A binder for this site faces a mixed chemical problem: it must cover aromatic and aliphatic side chains on helices and strands while accommodating the charges scattered among them. The target is a universal stress protein from a candidate division WOR-3 bacterium, and the binder is a nanobody.

Target sequence: MIQRILLAINDPTRFRTIARWTIELAASCSAHLLVVYFLPDGNLMANISQTELKNKKIRKNSSQEEIAWQVLYHIEDEAFEQNVRISLIIETGEQFERLKELCNSYQIDLLVVSAESSQNVEKLIQYSPKPVIFFKSDKEV

Starting nanobody: DVQLQASGGGSVQAGGSLRLSCVASQNVSNFRQMGWYRQVPGSQRERVALILRYWSSVAGSVEGRFTISRDNAKNSIYLQMNNLKPEDSAVYYCRATGRRSYWGQGTQVTVSS

A model of the two together, with the target as the first chain:
Amino acid sequence: MIQRILLAINDPTRFRTIARWTIELAASCSAHLLVVYFLPDGNLMANISQTELKNKKIRKNSSQEEIAWQVLYHIEDEAFEQNVRISLIIETGEQFERLKELCNSYQIDLLVVSAESSQNVEKLIQYSPKPVIFFKSDKEV
Amino acid sequence: DVQLQASGGGSVQAGGSLRLSCVASQNVSNFRQMGWYRQVPGSQRERVALILRYWSSVAGSVEGRFTISRDNAKNSIYLQMNNLKPEDSAVYYCRATGRRSYWGQGTQVTVSS
């Protein structure tokens, strides 16, 4: 029934509580977890242009992408500790449209987003393509 | 310090097939996300296919025609492109991401009517 859960993260300072809760849910359901981190801007193409010239990396958005991967690896470590299978992805662009695409592309059964930090909460309430949990906690970290 | 070498592009007629290869200088299992992107002049690169630890996907515009795969023994990912159309003509780039992001140089695909 629930086999694939998508967790959306876009705040590097407020992700641990929702991630831990979602990992525990995935463990209880024996579900696979896909975690998407949304970068704050879509300058992926600018980085592409600069890296085409050489194999050496010149990173305009490197601190944001590096932070994203640090968050994702932290979540992965916790998932490993609970024997939850996890895949990690970064995305850019409008969060609602990308969530729709991810849900279709990876056959997601359940979407988990933060009630306080998610963009387009109203659109998700009205138009989410899958069941959605809006997570809220007093101690979101 | 990670190098990606993309190859396999060329010219084909519509309906034809090509297989792109991307060889990494490190073990491809070290990357959490790898994929193929394409770009036509004057446009931004668009994502065509991704391969993750447990899953893969392709863009809707190529669903049913393109397949991404990984061979850890050869440190490579592949893009099998079938039933090619003129709108698939582009420079194709492979990408590997994890702690850092790396791009290969492009390989040109040209599909004639």
């Amino acid at each position: 029934m629930i086999q694939r859960i998508l967790l959306a993260i876009n705040d590097p300072t407020r992700f641990r509580t929702i991630a831990r809760w979602t990992i525990e849910l995935a463990a209880s359901c024996s579900a696979h977890l896909l975690v998407v981190y949304f970068l704050p801007d879509g300058n992926l193409m600018a980085n592409i242009s600069q890296t085409e010239l050489k194999n050496k990396k010149i990173r305009k958005n490197s601190s944001q992408e590096e932070i994203a991967w640090q968050v994702l690896y932290h979540i992965e470590d916790e998932a490993f500790e609970q024997n939850v299978r996890i895949s990690l992805i970064i995305e850019t662009g409008e969060q609602f449209e990308r969530l729709k695409e991810l849900c279709n592309s990876y056959q997601i059964d359940l979407l988990v987003v933060s009630a306080e930090s998610s963009q387009n909460v109203e659109k998700l309430i009205q138009y989410s393509p899958k069941p959605v949990i809006f997570f809220k906690s007093d101690k979101e970290v | 310090d990670v190098q990606l070498q993309a190859s396999g592009g060329g010219s084909v007629q519509a309906g034809g097939s090509l297989r792109l290869s991307c060889v990494a200088s490190q073990n491809v299992s070290n990357f959490r996300q790898m994929g193929w992107y394409r770009q036509v002049p004057g446009s931004q690169r668009e994502r065509v296919a991704l391969i993750l630890r447990y899953w893969s996907s392709v863009a809707g515009s190529v669903e049913g025609r393109f397949t991404i795969s990984r061979d850890n023994a050869k440190n490579s990912i592949y893009l099998q492109m079938n039933n090619l159309k003129p709108e698939d003509s582009a420079v194709y780039y492979c990408r590997a991401t994890g702690r850092r992001s790396y791009w290969g140089q492009g390989t040109q695909v040209t599909v004639s009517s």

Residues are numbered sequentially along each chain, not by an antibody scheme. Every structure and outcome here comes from computation, not from an assay. Each mutant is built from, and compared with, the best design so far, called the reference.

## Positions 55, 56 and 101

Is a mutant with W to Q at position 55, S to D at 56 and S to I at 101 a poorer predicted binder than the starting design? Yes, far poorer, and it cannot be placed reliably on the target.

In the reference, W55 of CDR2 lies against the target's R4, H32, L33, L34, S87 and Y106, whereas both serines only graze the surface. Replacing that large ring with a polar amide is a plausible cause, but the three mutations cannot be separated.

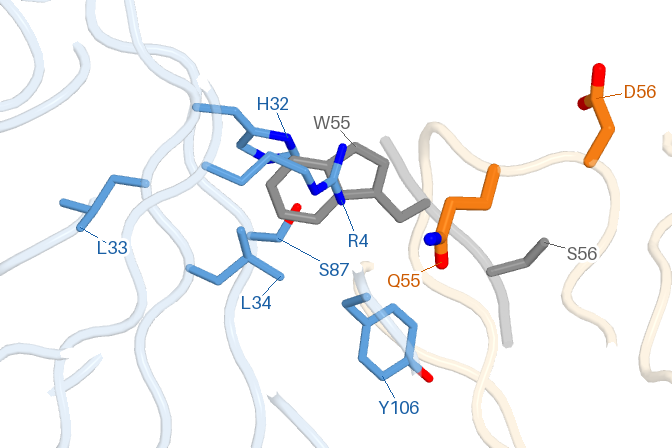
W55Q and S56D near the target's R4, H32, L34 and Y106, with old side chains gray, new ones orange and target residues blue. In every panel, a dashed line is a polar contact in that particular model; the text goes by what most predictions agree on, which may be fewer bonds.

## Aspartate at 32

What does R to D at position 32 do to predicted binding? It weakens it sharply, leaving no trustworthy model of the complex.

R32, in CDR1, rests against the target's W69 and Y73 and forms a salt bridge with its E76. Aspartate probably covers the rings poorly and brings a repelling charge toward E76.

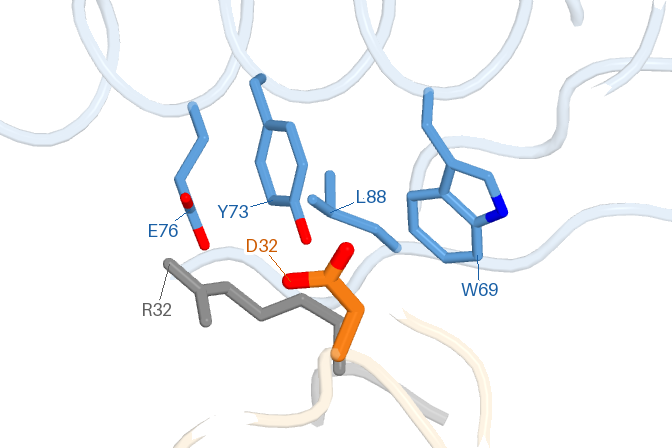
R32D laid onto the earlier design's pose, beside the target's W69, Y73 and E76.

## Phenylalanine at 55

Does W to F at position 55 reduce predicted affinity? No, it raises it greatly, and this mutant becomes the reference.

Phenylalanine keeps tryptophan's contacts except the one with the target's L33. Elsewhere, the binder's Y54 now meets the target's H32, and its T97 gains a hydrogen bond to W69, although L50 loses touch with the target's I89. The smaller ring may let the binder seat itself more comfortably.

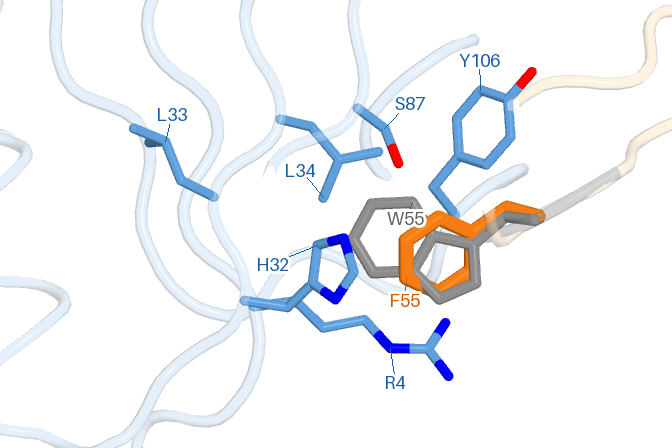
W55F among the target's R4, H32, L33, L34, S87 and Y106.

## Glutamate at 97

Would you expect T to E at position 97 to make the binder stick better? The prediction is that binding gets worse.

T97, in CDR3, hydrogen bonds to the target's E65 and W69 and touches W69 and I90. Glutamate keeps only the packing against W69 and puts a negative charge near E65, while the binder's S101 also loses its bonds to E65. In this pose, the small neutral hydroxyl seems the better partner.

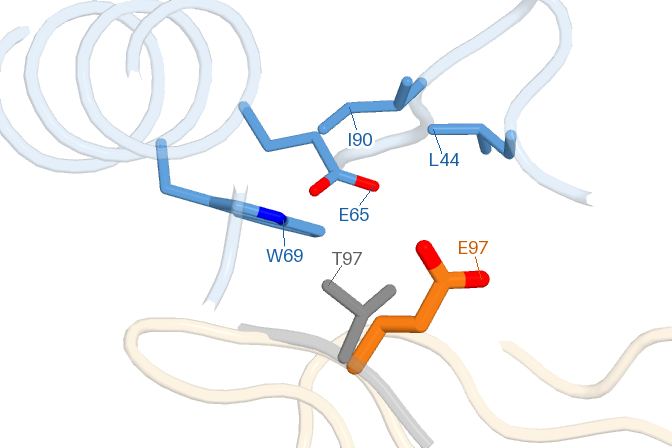
T97E with the target's L44, E65, W69 and I90.

## Positions 33, 52 and 101

Is the mutant with Q to Y at position 33, L to P at 52 and S to L at 101 a poorer predicted binder? Yes, by a wide margin, and its placement is uncertain.

In the reference, Q33 hydrogen bonds to the backbone of the target's I90, L52 nestles against S87, I89 and Y106, and S101 bonds to E65. Proline may distort the binder's strand and leucine has no hydroxyl to offer, but no single mutation can be blamed.

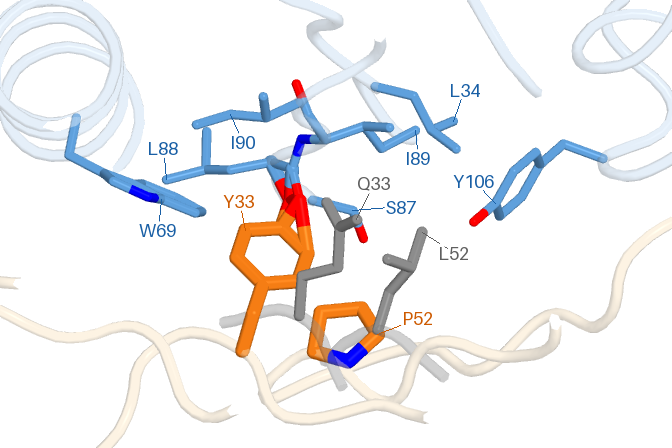
Q33Y and L52P near the target's W69, S87, I89, I90 and Y106.

## Positions 29, 97 and 98

What is the predicted effect on binding of S to F at position 29, T to D at 97 and G to S at 98? Negative.

Position 29 makes no lasting contact either way, and S98 keeps glycine's backbone bond to the target's Y73. D97 still touches W69 but gives up threonine's hydrogen bonds and its contact with I90. That makes it the likeliest cause, though it is not tested alone.

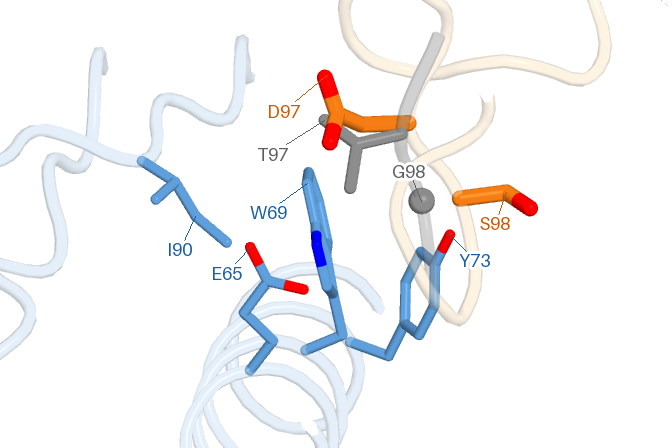
T97D and G98S beside the target's E65, W69, Y73 and I90.

## Methionine at 32

Does R to M at position 32 lower the modelled affinity? Yes, steeply, and no dependable pose emerges.

Here the binder's R32 covers the target's L88 as well as W69 and Y73. Methionine could suit that greasy surface but cannot pair with E76, so hydrophobicity alone appears insufficient.

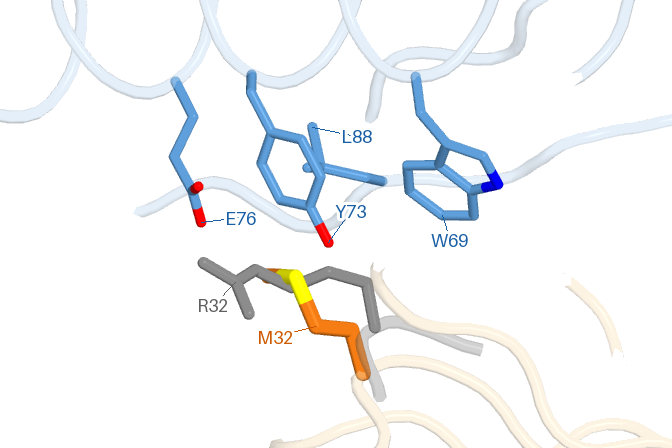
R32M near the target's W69, Y73, E76 and L88.

## Alanine at 57

Does S to A at position 57 help the binder hold on? No, predicted binding stays roughly where it was, and the reference keeps its serine.

Alanine loses a hydrogen bond to the target's Y106 but stays against the ring and also touches S105. Either that bond is worth little or the new contact offsets it.

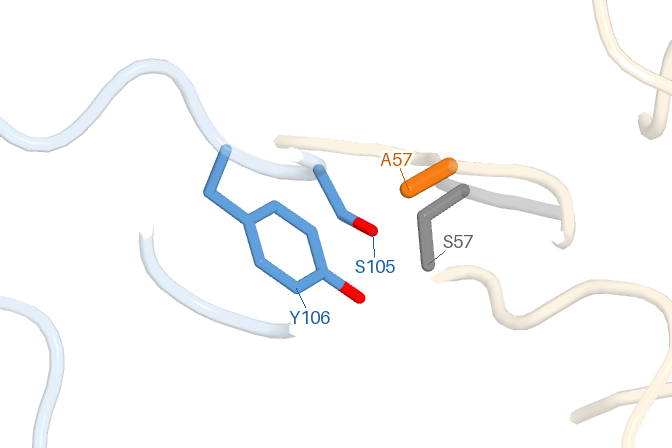
S57A beside the target's S105 and Y106.

## Phenylalanine at 56

Is the mutant with S to F at position 56 expected to bind more poorly than the reference? Yes, it is.

Like serine, phenylalanine only brushes the target's Y106, so the added bulk buys no packing. The binder's framework W103 also loses contact with the target's M45, though the link is unclear.

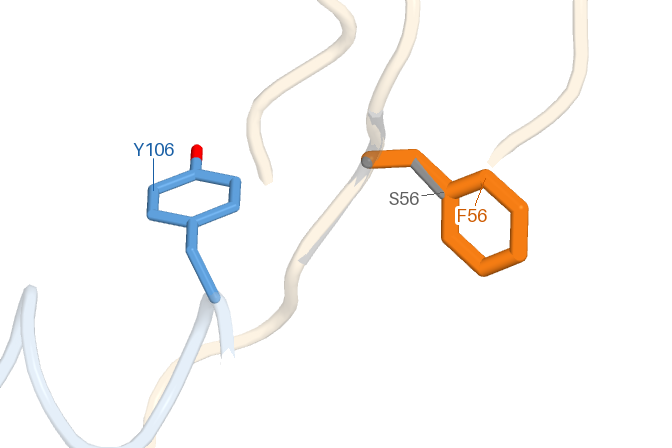
S56F next to the target's Y106.

## Isoleucine at 28

How would you sum up the predicted effect of V to I at position 28 on binding? Positive, so I28 joins F55 in the reference.

Neither side chain at this CDR1 position keeps a steady hold on the target, so contacts do not explain the gain. An influence on loop shape is possible.

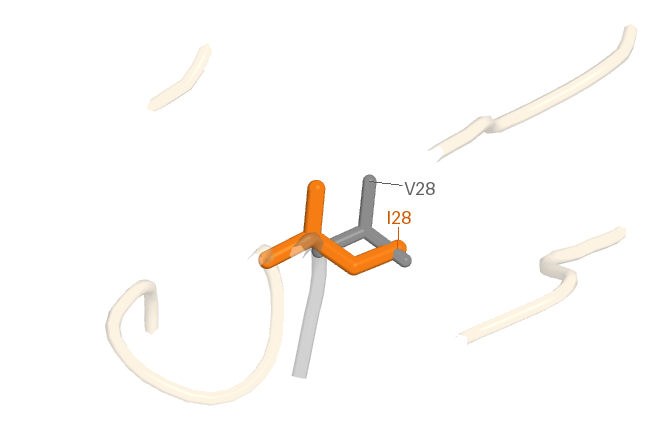
V28I, with no target residue close enough to be drawn.

## Position 97 alongside I28

With I28 present, does T to E at position 97 reduce predicted affinity? Yes, and this time by a lot.

Glutamate again touches the target's W69 without threonine's hydrogen bonds. The binder shifts, separating its S101 from the target's E65 and its R47 from the target's E101. New contacts, including a backbone bond from S101 to the target's R59, apparently fail to compensate.

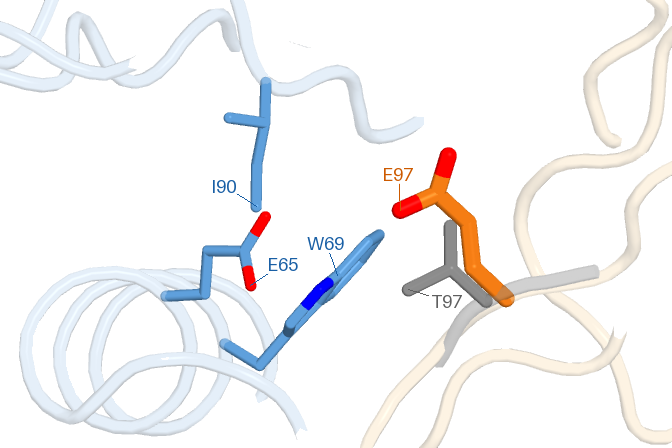
T97E near the target's E65, W69 and I90.

## Proline at 32

Would R to P at position 32 make the binder stick better? No, modelled binding gets worse.

Proline keeps the contacts with the target's W69, Y73 and L88 but loses the salt bridge to E76, and the binder's T97 loses its hydrogen bonds. Still, the complex keeps a defined pose, as it does not with aspartate or methionine. Perhaps the compact, rigid ring fits these aromatics well.

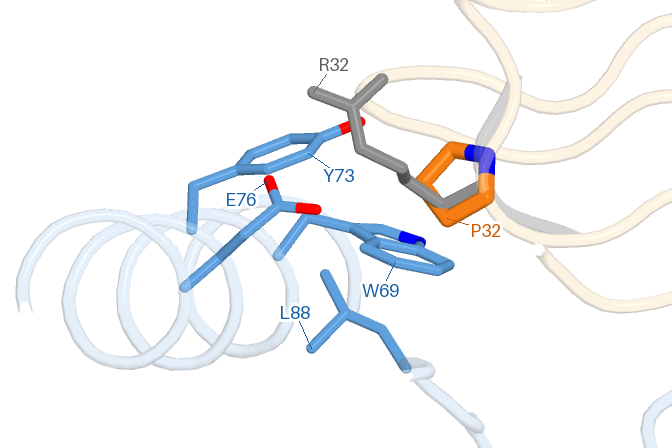
R32P against the target's W69, Y73 and L88, with E76 nearby.

## Positions 55, 97 and 98

Is a mutant with F to M at position 55, T to G at 97 and G to S at 98 a poorer predicted binder? Yes, it falls below the reference.

M55 retains most of phenylalanine's contacts, losing the target's S87, and S98 keeps the backbone bond to Y73. G97 has no side chain for hydrogen bonding and hardly reaches W69. Either loss could contribute.

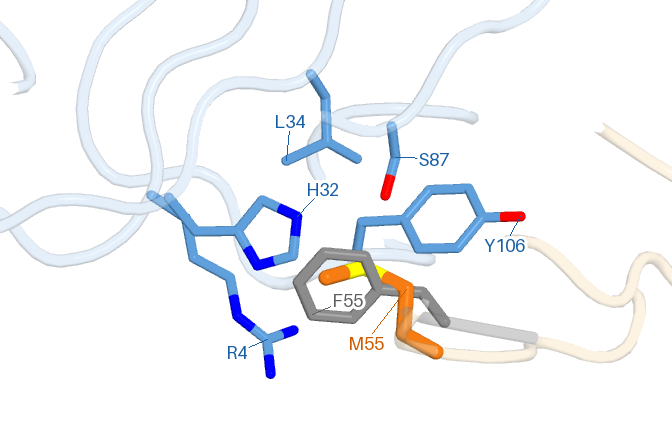
F55M among the target's R4, H32, L34, S87 and Y106.

## Valine at 55

What does F to V at position 55 do to computed binding? It weakens it severely.

Valine still touches the target's H32 and Y106 but no longer reaches R4, L34 or S87. A short, branched side chain seems unable to span this patch.

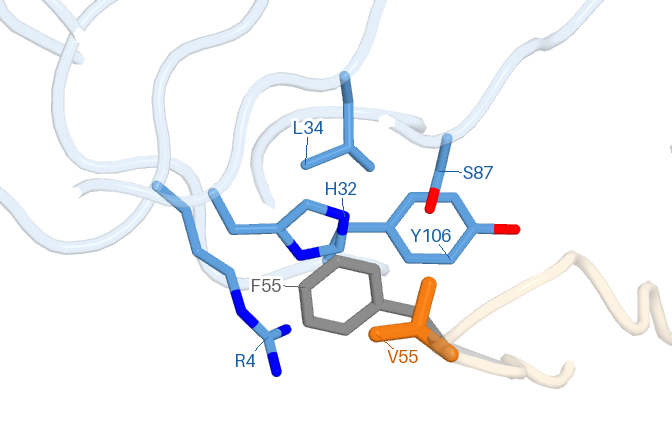
F55V with the target's R4, H32, L34, S87 and Y106.

## Positions 32, 53 and 55

Do R to K at position 32, R to Y at 53 and F to M at 55 together reduce predicted affinity? Yes, drastically, and the binder finds no convincing position.

In the reference, both arginines pair with the target's E76. Lysine keeps the charge with a different geometry, and tyrosine removes it. Disturbing both partners of E76 may be too costly, although M55 could share the responsibility.

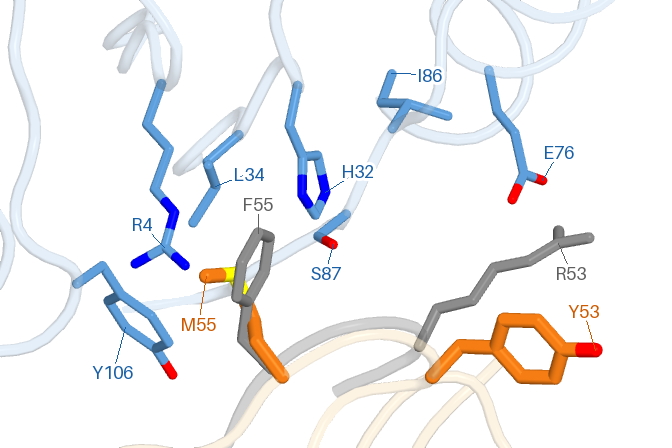
F55M and R53Y near the target's R4, L34, E76 and Y106.

## Positions 32, 55 and 97

Would you expect R to P at position 32, F to M at 55 and T to E at 97 to make the binder stick better? The prediction is that they do, and all three enter the reference.

P32 covers the target's W69, Y73 and L88 without a salt bridge, M55 holds R4, L34 and Y106, and E97 sits near the like charge of E65. None of this looks like a gain. But the pose shifts, and the binder's G98 and R99 make new backbone bonds to the target's N61, with G98 also trading Y73 for W69.

P32 and E97 each hurt alone, and M55 has appeared only in poorer mutants. The benefit therefore seems to belong to the combination, perhaps through this reseating of CDR3.

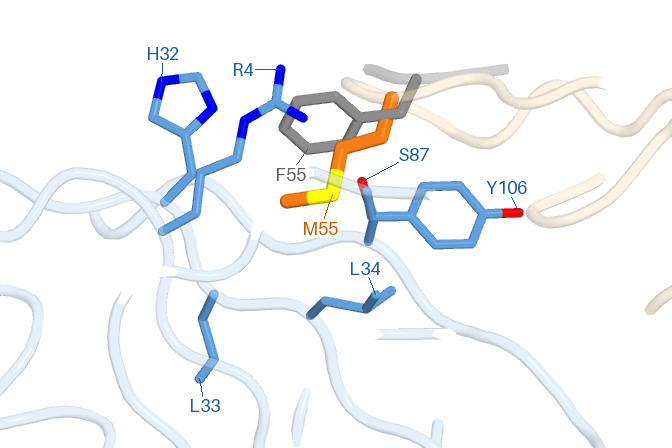
F55M near the target's R4, H32, L34 and Y106.

## Glycine at 56

Is the mutant with S to G at position 56 a poorer predicted binder? Yes, much poorer.

Serine only skims the target's S105 and Y106, and glycine still skims Y106. However, the binder's Y54 loses its backbone bond to the target's S87, while regaining contact with H32. Since phenylalanine also hurts here, serine may support the shape of CDR2.

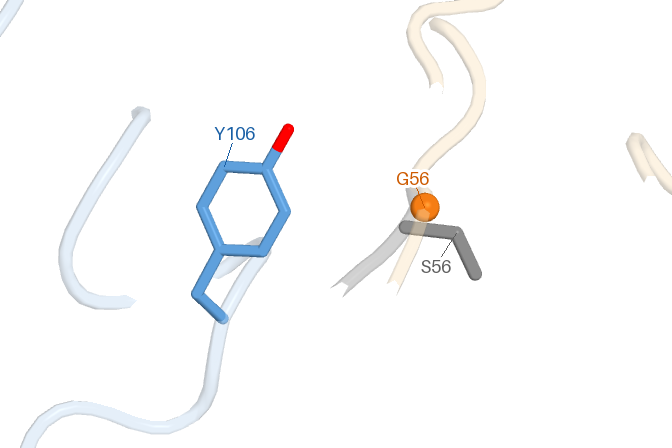
S56G beside the target's Y106.

## What the target wants

The best design carries I28, P32, M55 and E97. It is predicted to bind far better than the starting nanobody, with a confidently modelled interface.

Final sequence: DVQLQASGGGSVQAGGSLRLSCVASQNISNFPQMGWYRQVPGSQRERVALILRYMSSVAGSVEGRFTISRDNAKNSIYLQMNNLKPEDSAVYYCRAEGRRSYWGQGTQVTVSS

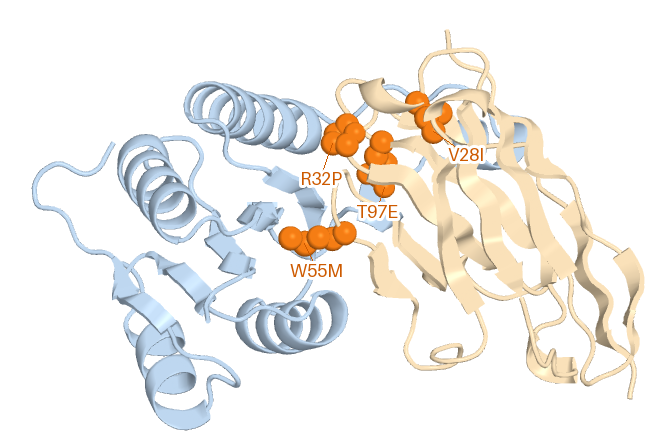
The final complex, with the target pale blue, the binder pale orange and side chains that differ from the start shown as orange spheres.

The predictions favor a hydrophobic side chain at binder position 55 that is long enough to reach the target's R4, L34 and Y106: phenylalanine, or methionine in the final combination. Tryptophan does less well than phenylalanine, and valine appears too short. Nearby, the design keeps L52 against the target's I89 and Y106 and Y54 backbone-bonded to S87. Position 56 favors serine over glycine or phenylalanine, while 57 accepts serine or alanine.

On the helical side, the target's W69 and Y73 are best covered from position 32 by arginine, or by proline when M55 and E97 accompany it. Aspartate and methionine are best avoided there. Position 97 favors threonine's hydroxyl, with glutamate paying off only in that same trio, where the CDR3 backbone bonds to the target's N61, W69 and Y73.

The final model also retains salt bridges from the binder's R53 to E76 and R47 to E91, and a hydrogen bond from Q33 to the backbone of I90, though none is tested alone. Isoleucine is favored at 28 despite making no steady contact. Above all, avoid judging a side chain apart from the mutations that accompany it.